# Fitting an antibody to a helix and loop on a DUF3293 protein

Small side chains offer a binder little to grip, exposed backbone needs well-aimed hydrogen bonds, and charged groups are costly to bury without a partner. This site, on a DUF3293 domain-containing protein from Burkholderiales, posed all of these problems: an alanine-rich helix ran into a loop, with arginines nearby. Every structure here, like every gain, loss or tie, was a computational estimate rather than a measurement.

Target: MNVLPPALLRAYEETEYHVGGDTPLVLRIGQHSAALKALHQRYAVACSAVLTAANPHSQLHDPASNALRQRGLAHDIAALGLPCVDARGQHPANGWPAEASFWVPGIDIQMARQLGMRWEQNAFVFCGADAVARLVLPGCGKPGSKA

Starting antibody Fv: VH: QVQLVQSGAEVKKPGSSVKVSCKASGYTFTRFSMHWVRQAPGQGLEWIGYIYPSPGITEYNQKFKDKATITADESTNTAYMELSSLRSEDTAVYYCARHERFRLYWGQGTLVTVSS VL: DIQMTQSPSTLSASVGDRVTITCSASSSVFLLHWYQQKPGKAPKLLIYTASNLQSGVPARFSGSGSGTEFTLTISSLQPDDFATYYCHQVNNGLWTFGQGTKVEVK

Predicted structure:
């Protein structure tokens, strides 16, 4: 899938990404987060991602199926030796159920893309050193496919 | 630095149970996974399972899901693995291990010997 | 449910030899790591995600492969490299170690 429907892309861009843990925060696409910058410093990392395995291809699945998929994603994160912090994606208005996610400090964008593709996700959130949350489409037009 | 200290060696009879502890220091215990791996005498490594103490996720190798129970106590930074219905085939060194940003920290191992 | 088979199980080699160890999986593997273990010691990570050298590991170690076939290479064996080597895979929420390859003095 090279391009998402505009309405779906807009829904992702409007979604609030709630990071839990001891210092809860909300990420919004395109916005700097001082709280995220502080979390990056606490974890001694320059980047992070919000990832999910739930609702592959942006299609709703039952809670049991999503829970099994989320456990698989957590296992992949554990195998990388990275932290795993509860998160969720919640659109403020459109009635889509909250989507269980993980905030993963220290994951680089290439591995985050691989997990996004592995778990059949249309999009994930990546946060670089500038502490700005950005939407990434793992299978679409990715620059830096290593030559 | 990260240290993982395991409980001492155990000698057990078949049919009994054992609980091995792994106390962690030097890192944020609750956010990283803690793994359990065993090695029988002269044999290879077998992964048993892991726990993320927070967000409270566990997974087990299917071989061990009715044998092992992995828990954690966040207040003491200690992970536990309990083995039930011990058999002689469960004689092994049991390791806890922390994987942190591609650095591997192992406990010293706990020998569990099951003999009659 | 994924089976990992290492080859060879035992390898006799001399200092200076190029050593190659393979790991084959019964189905496609997402992540593969290589560990070194010496008697009475906990395993030590050498290579993560098939080809990335762990910090502090000598450059004579390298890894390659994807899918179901993976290779650990020691370009010029040193006395410190006589040990047992394990591959470790992750797929579908399951971790599996290979049975190990013991590298012995010839």
């Amino acid at each position: 899938m090279n391009v998402l429907p505009p309405a779906l892309l807009r829904a992702y861009e409007e979604t609030e990404y709630h990071v839990g843990g001891d210092t809860p925060l909300v990420l919004r696409i395109g916005q700097h987060s001082a709280a995220l910058k502080a979390l990056h410093q606490r974890y001694a990392v320059a980047c992070s991602a919000v990832l999910t395995a739930a609702n592959p291809h942006s299609q709703l699945h039952d809670p049991a199926s999503n829970a099994l998929r989320q456990r698989g994603l957590a296992h992949d994160i554990a195998a990388l030796g990275l932290p795993c912090v509860d998160a969720r994606g919640q659109h403020p208005a459109n009635g889509w159920p909250a989507e269980a996610s993980f905030w993963v400090p220290g994951i680089d964008i290439q591995m985050a893309r691989q997990l996004g593709m592995r778990w059949e996700q249309n999009a994930f959130v990546f946060c670089g050193a500038d502490a700005v949350a950005r939407l990434v489409l793992p299978g679409c037009g990715k620059p830096g496919s290593k030559a | 630095q990260v240290q993982l200290v395991q409980s001492g060696a155990e000698v057990k009879k078949p049919g009994s149970s054992v609980k091995v502890s792994c106390k962690a220091s030097g890192y944020t215990f609750t956010r990283f996974s803690m793994h359990w791996v065993r090695q029988a005498p002269g044999q290879g490594l077998e992964w048993i399972g892991y726990i993320y103490p927070s967000p409270g996720i566990t997974e087990y190798n299917q071989k061990f899901k009715d044998k092992a129970t992995i828990t954690a106590d966040e207040s003491t930074n200690t992970a536990y693995m309990e083995l039930s219905s011990l058999r002689s085939e469960d004689t092994a060194v049991y390791y806890c291990a922390r994987h942190e940003r591609f650095r591997l920290y192992w406990g010293q191992g706990t020998l569990v010997t099951v003999s009659s | 449910d994924i089976q990992m088979t290492q080859s060879p199980s035992t390898l006799s080699a001399s200092v200076g030899d190029r050593v190659t160890i393979t790991c084959s999986a019964s189905s496609s593997v997402f992540l593969l790591h290589w560990y070194q273990q010496k008697p009475g010691k906990a395993p030590k990570l050498l290579i993560y995600t098939a080809s990335n050298l762990q910090s502090g590991v000598p450059a004579r170690f390298s890894g390659s492969g994807s899918g179901t076939e993976f290779t650990l290479t020691i370009s010029s064996l040193q006395p410190d490299d006589f040990a047992t080597y394990y591959c470790h895979q992750v797929n579908n929420g399951l971790w599996t170690f290979g049975q190990g390859t013991k590298v012995e003095v010839k």

Residues are numbered sequentially along each chain, not by an antibody convention.

## 1. Heavy-chain S33F and R101Y

Heavy-chain S33 grazed target A78, while heavy-chain R101 hydrogen-bonded to the backbone of target Y43 and G81. With both made aromatic, the candidate came out far behind the start in the prediction.

No reliable binding pose emerged. Crowding at position 33 or loss of the arginine could have been responsible.

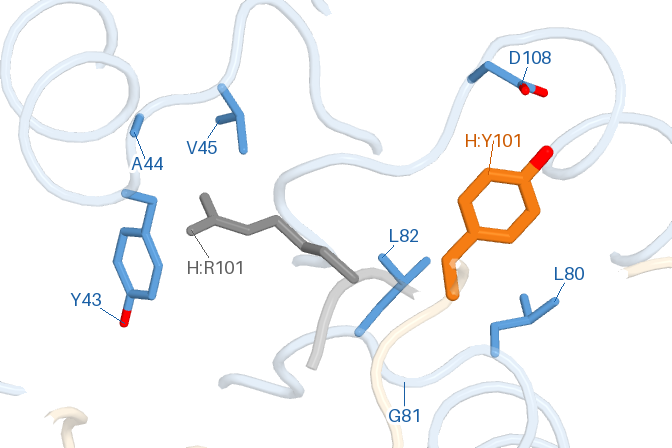
Heavy-chain R101Y overlaid near target Y43, G81 and L82, with the old side chain gray, the new one orange and target residues blue. Each close-up shows one of several predicted models, with close polar atoms joined by dashes; the text follows the consensus of the predictions, so the two can differ.

## 2. Heavy-chain P55M

Heavy-chain P55, in CDR-H2, rested against target D86. Methionine came out ahead in the prediction and was carried forward.

M55 lay against target A74 and C84, suggesting that a flexible, nonpolar chain reached a surface proline could not. Elsewhere, heavy-chain F102 gained a backbone hydrogen bond to target L80, while heavy-chain F32 lost contact with the target loop.

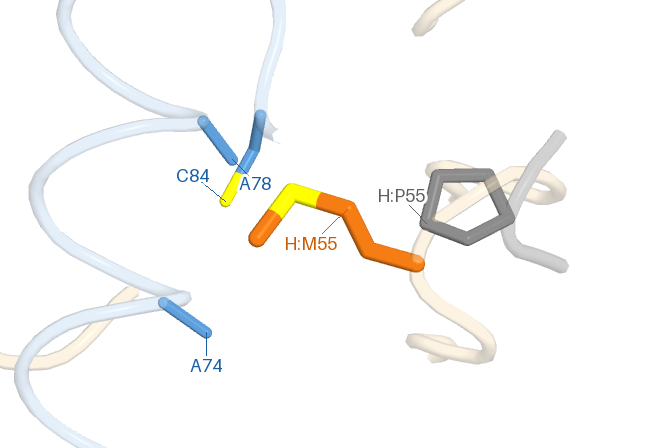
Heavy-chain P55M overlaid beside target A74, A78 and C84.

## 3. Light-chain F30R and N92T

Light-chain F30 lay across target D76, L80, L115 and R118, while light-chain N92 only brushed target G72, H75, D76 and R118. The prediction put this pair far behind the best design so far.

The candidate could not be placed with confidence. Arginine plausibly suited the leucines poorly and repelled target R118, although N92T may have contributed.

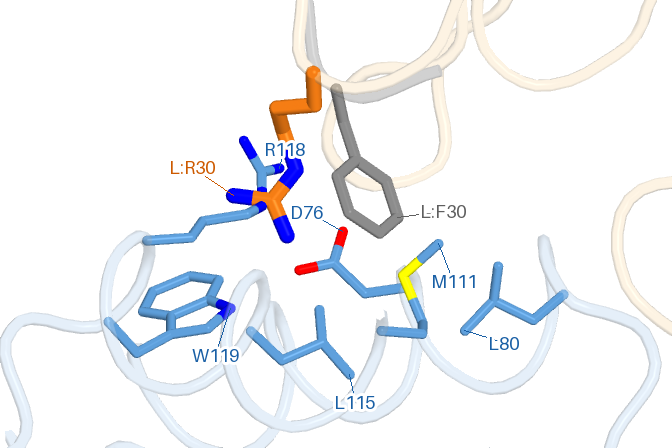
Light-chain F30R overlaid near target D76, L80, L115 and R118.

## 4. Heavy-chain H99F and F102Y

In CDR-H3, heavy-chain H99 touched target A79 and hydrogen-bonded to its backbone. Heavy-chain F102 contacted target L80 and M111 and bonded backbone-to-backbone with L80. This candidate came out far ahead in the prediction, and both substitutions were kept.

F99 retained only the packing against target A79. Y102 preserved the L80 interactions, met target L82 and hydrogen-bonded to target D108. Its hydroxyl offered a plausible explanation, though neither substitution was tested alone. The gain came despite a lost salt bridge between heavy-chain E59 and target R71.

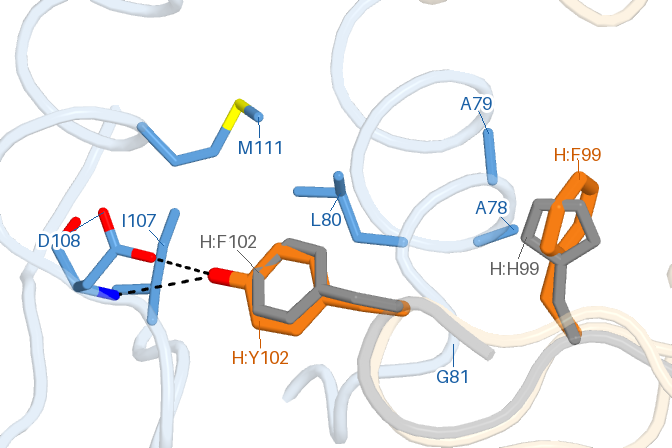
Heavy-chain H99F and F102Y beside target A79, L80 and D108.

## 5. Heavy-chain T30S and Y102W

Heavy-chain T30 touched target L82 and P83, and heavy-chain Y102 engaged target L80, L82 and D108. Together the substitutions came out far behind in the prediction.

S30 made no lasting contact, and W102 held target L80 but lost L82 and D108. Removing either threonine's methyl or tyrosine's hydroxyl might have loosened the fit.

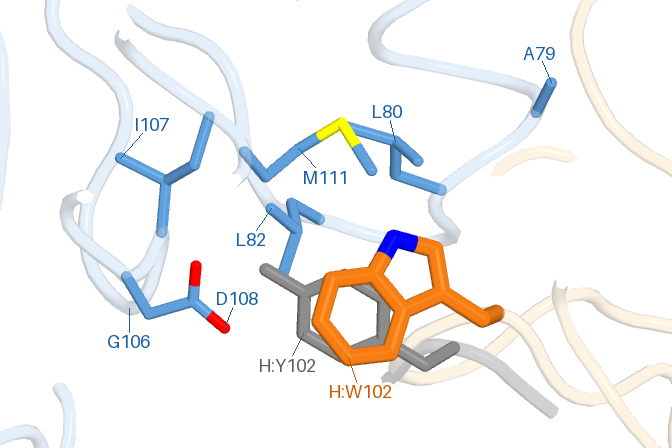
Heavy-chain Y102W near target L80, L82 and D108.

## 6. Heavy-chain R31L and Y102F

Heavy-chain R31 bonded to the backbone of target C84 and formed a salt bridge with target D86, while heavy-chain Y102 engaged target L80, L82 and D108. In the prediction, this candidate finished far behind.

L31 settled against target Y43 and P83, and F102 had no consistent contact. Both substitutions removed polar groups, so this supported a role for the tyrosine hydroxyl without isolating it.

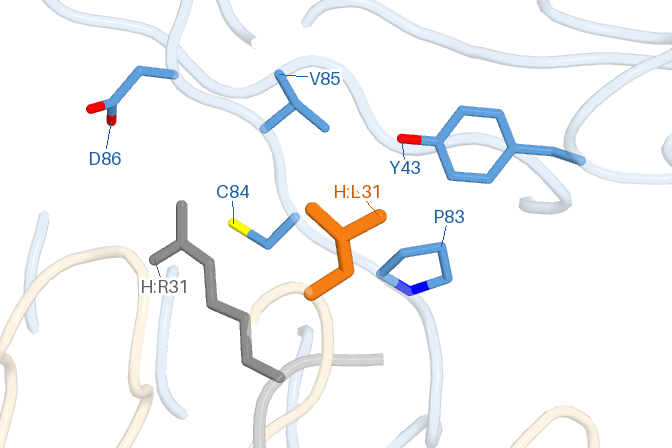
Heavy-chain R31L near target Y43, P83, C84 and D86.

## 7. Heavy-chain E100P

Heavy-chain E100 only skimmed target L80 and G81. Proline left the design far behind in the prediction.

P100 still skimmed target G81, and the contacts explained little. Proline restricts the backbone and lacks an amide hydrogen, so it may have disturbed CDR-H3.

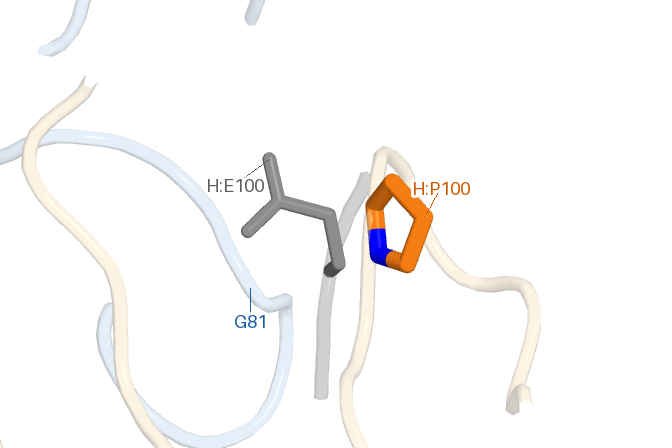
Heavy-chain E100P beside target G81.

## 8. Heavy-chain F99H and light-chain W95Y

Heavy-chain F99 rested against target A79, while light-chain W95 had no persistent target contact. The pair came out ahead in the prediction and became the best design so far.

The restored H99 contacted target A79 and G81 and hydrogen-bonded to the backbone of target A78. Y95 lightly touched target A78 and A79, and heavy-chain E59 regained its salt bridge. Histidine's polar ring or tyrosine's smaller size may have helped. The result also suggested that F99 had not driven the earlier gain.

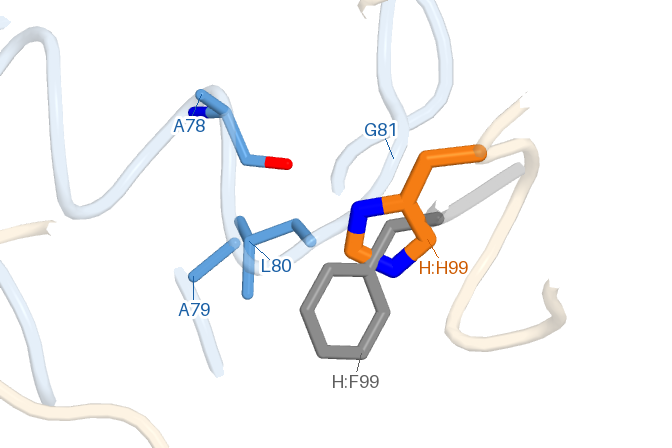
Heavy-chain F99H beside target A78, A79 and G81.

## 9. Heavy-chain E59D and light-chain N92H

Heavy-chain E59 formed a salt bridge with target R71 and a hydrogen bond with target H75. Light-chain N92 hydrogen-bonded to target R118. The prediction placed this candidate far behind.

Both replacements merely grazed those partners. Aspartate kept the charge but probably lacked the reach, and histidine did not reproduce asparagine's bond. Either could have mattered.

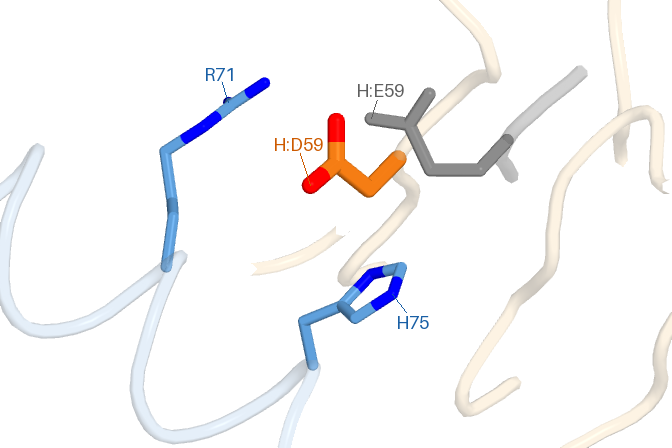
Heavy-chain E59D near target R71 and H75.

## 10. Heavy-chain F32A and M55W

Heavy-chain F32 touched target P83, and heavy-chain M55 touched target A74 and C84. This combination came out behind in the prediction.

A32 lost steady contact, whereas W55 spread over target A74, I77, A78, C84 and F102. The broader coverage may have failed to repay the loss of the ring at 32, or tryptophan may itself have fitted poorly.

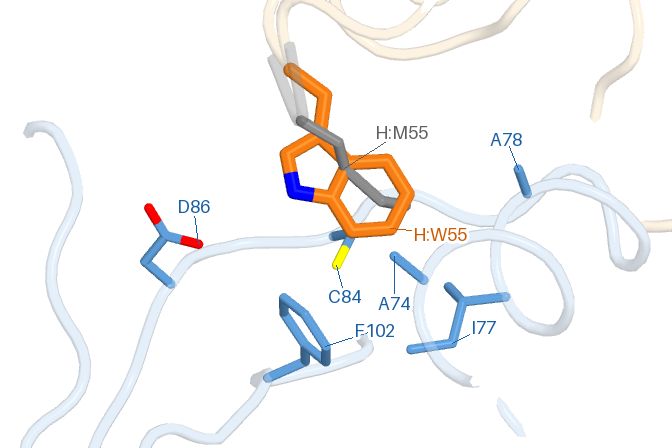
Heavy-chain M55W near target A74, I77, A78, C84 and F102.

## 11. Heavy-chain Y52T and light-chain L31I

Heavy-chain Y52 covered target A78 and hydrogen-bonded to the backbone of target L82 and C84. Light-chain L31 touched target A79. Far behind was where the prediction left this candidate.

No dependable pose was found. Threonine was probably too short to replace tyrosine, though isoleucine's different branching could also have interfered.

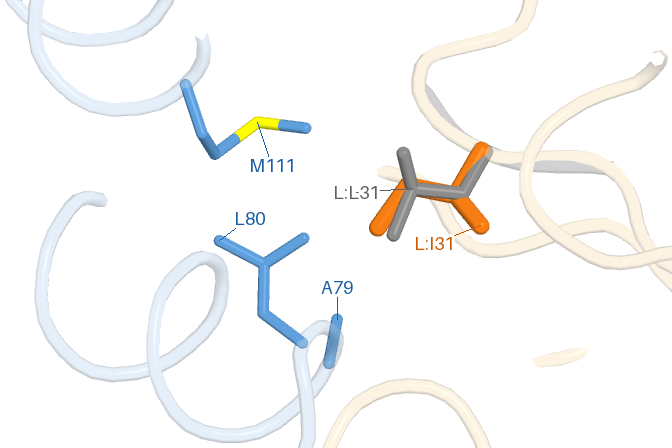
Light-chain L31I near target A79, L80 and M111.

## 12. Heavy-chain E59L

Heavy-chain E59 paired with target R71 and both touched and hydrogen-bonded to target H75. Leucine came out behind in the prediction.

L59 kept only the packing against H75. This lone substitution suggested that the carboxylate was useful here, even though candidate 4 had advanced without the salt bridge.

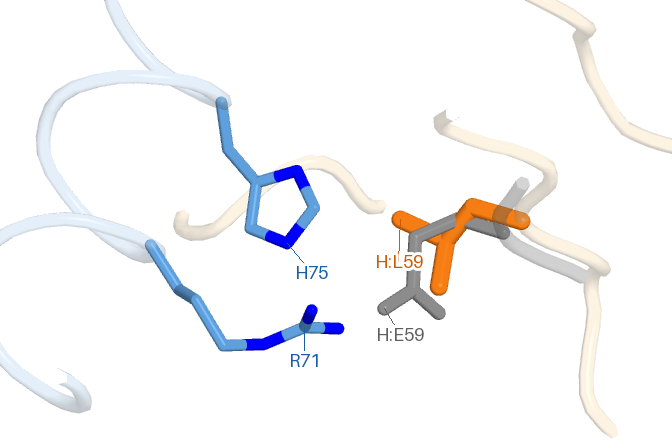
Heavy-chain E59L beside target R71 and H75.

## 13. Heavy-chain Y52I and light-chain F30E

Heavy-chain Y52 linked target A78 to the loop backbone, and light-chain F30 covered target D76, A79, L80, L115 and R118. Replacing both put the candidate far behind in the prediction.

Its placement was unreliable. Isoleucine could not supply tyrosine's hydrogen bonds, and glutamate, like arginine earlier, would have put charge against leucines. Neither effect was isolated.

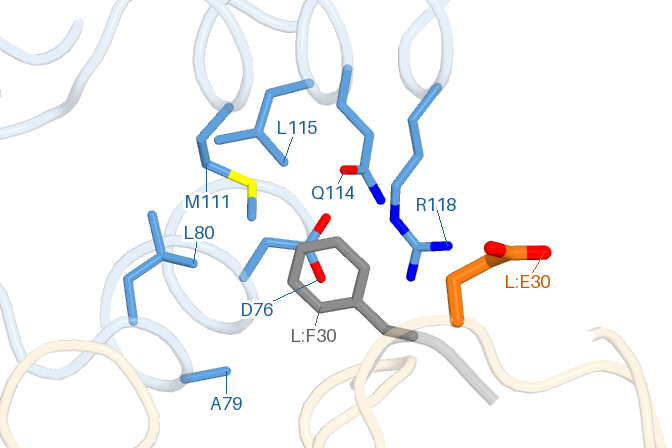
Light-chain F30E overlaid near target D76, L80, L115 and R118.

## 14. Light-chain G93L

Light-chain G93 made slight contact with target H75. With leucine there, the design came out far behind in the prediction.

L93 pressed against H75, but light-chain F30 lost target A79 and L80. The added bulk, or the loss of glycine's flexibility, may have shifted the light-chain loops.

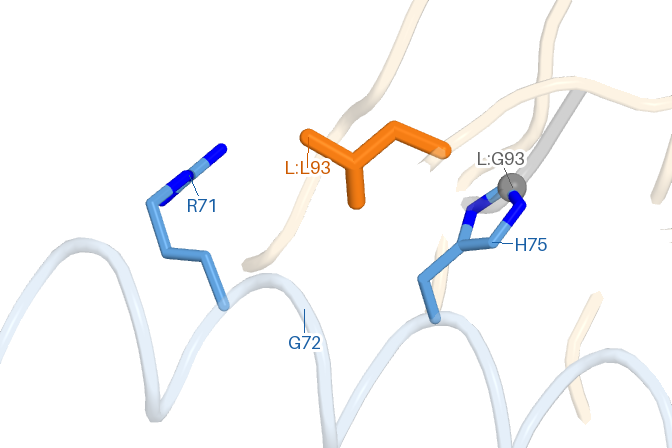
Light-chain G93L near target R71, G72 and H75.

## What the predictions favored

Candidate 8 was the best overall, carrying heavy-chain P55M and F102Y and light-chain W95Y. It came out far ahead of the start in the prediction, with a confidently modelled interface.

Final design: VH: QVQLVQSGAEVKKPGSSVKVSCKASGYTFTRFSMHWVRQAPGQGLEWIGYIYPSMGITEYNQKFKDKATITADESTNTAYMELSSLRSEDTAVYYCARHERYRLYWGQGTLVTVSS VL: DIQMTQSPSTLSASVGDRVTITCSASSSVFLLHWYQQKPGKAPKLLIYTASNLQSGVPARFSGSGSGTEFTLTISSLQPDDFATYYCHQVNNGLYTFGQGTKVEVK

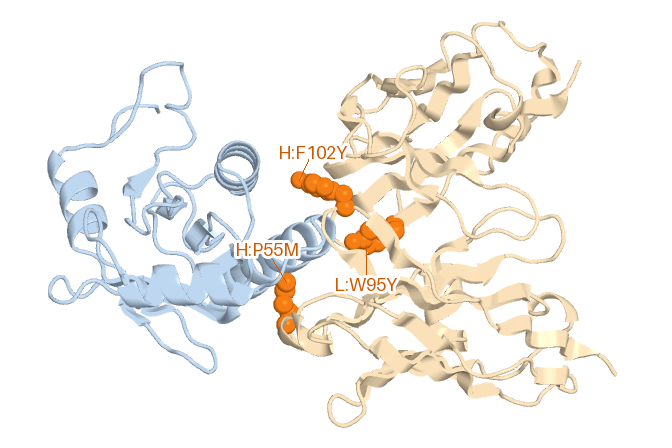
The final complex, with the target pale blue, the binder pale orange and side chains that differ from the start as orange spheres.

The predictions favored nonpolar cover for the target helix: heavy-chain M55 at target A74 and C84, and light-chain F30 across target A79, L80 and L115. Exposed target backbone from A78 to C84 suited hydrogen bonds from heavy-chain Y52, H99, R101 and Y102. Tyrosine was favored at heavy-chain 102, although its bond to target D108 was absent from the final model. At the edges, heavy-chain E59 supplied a long acidic side chain for target R71 and H75, and light-chain N91 and N92 supplied amides for target R118.

Lone substitutions argued against proline at heavy-chain 100 and leucine at heavy-chain 59 or light-chain 93. Paired substitutions argued, less directly, against charge at light-chain 30 and against smaller, nonaromatic residues at heavy-chain 52.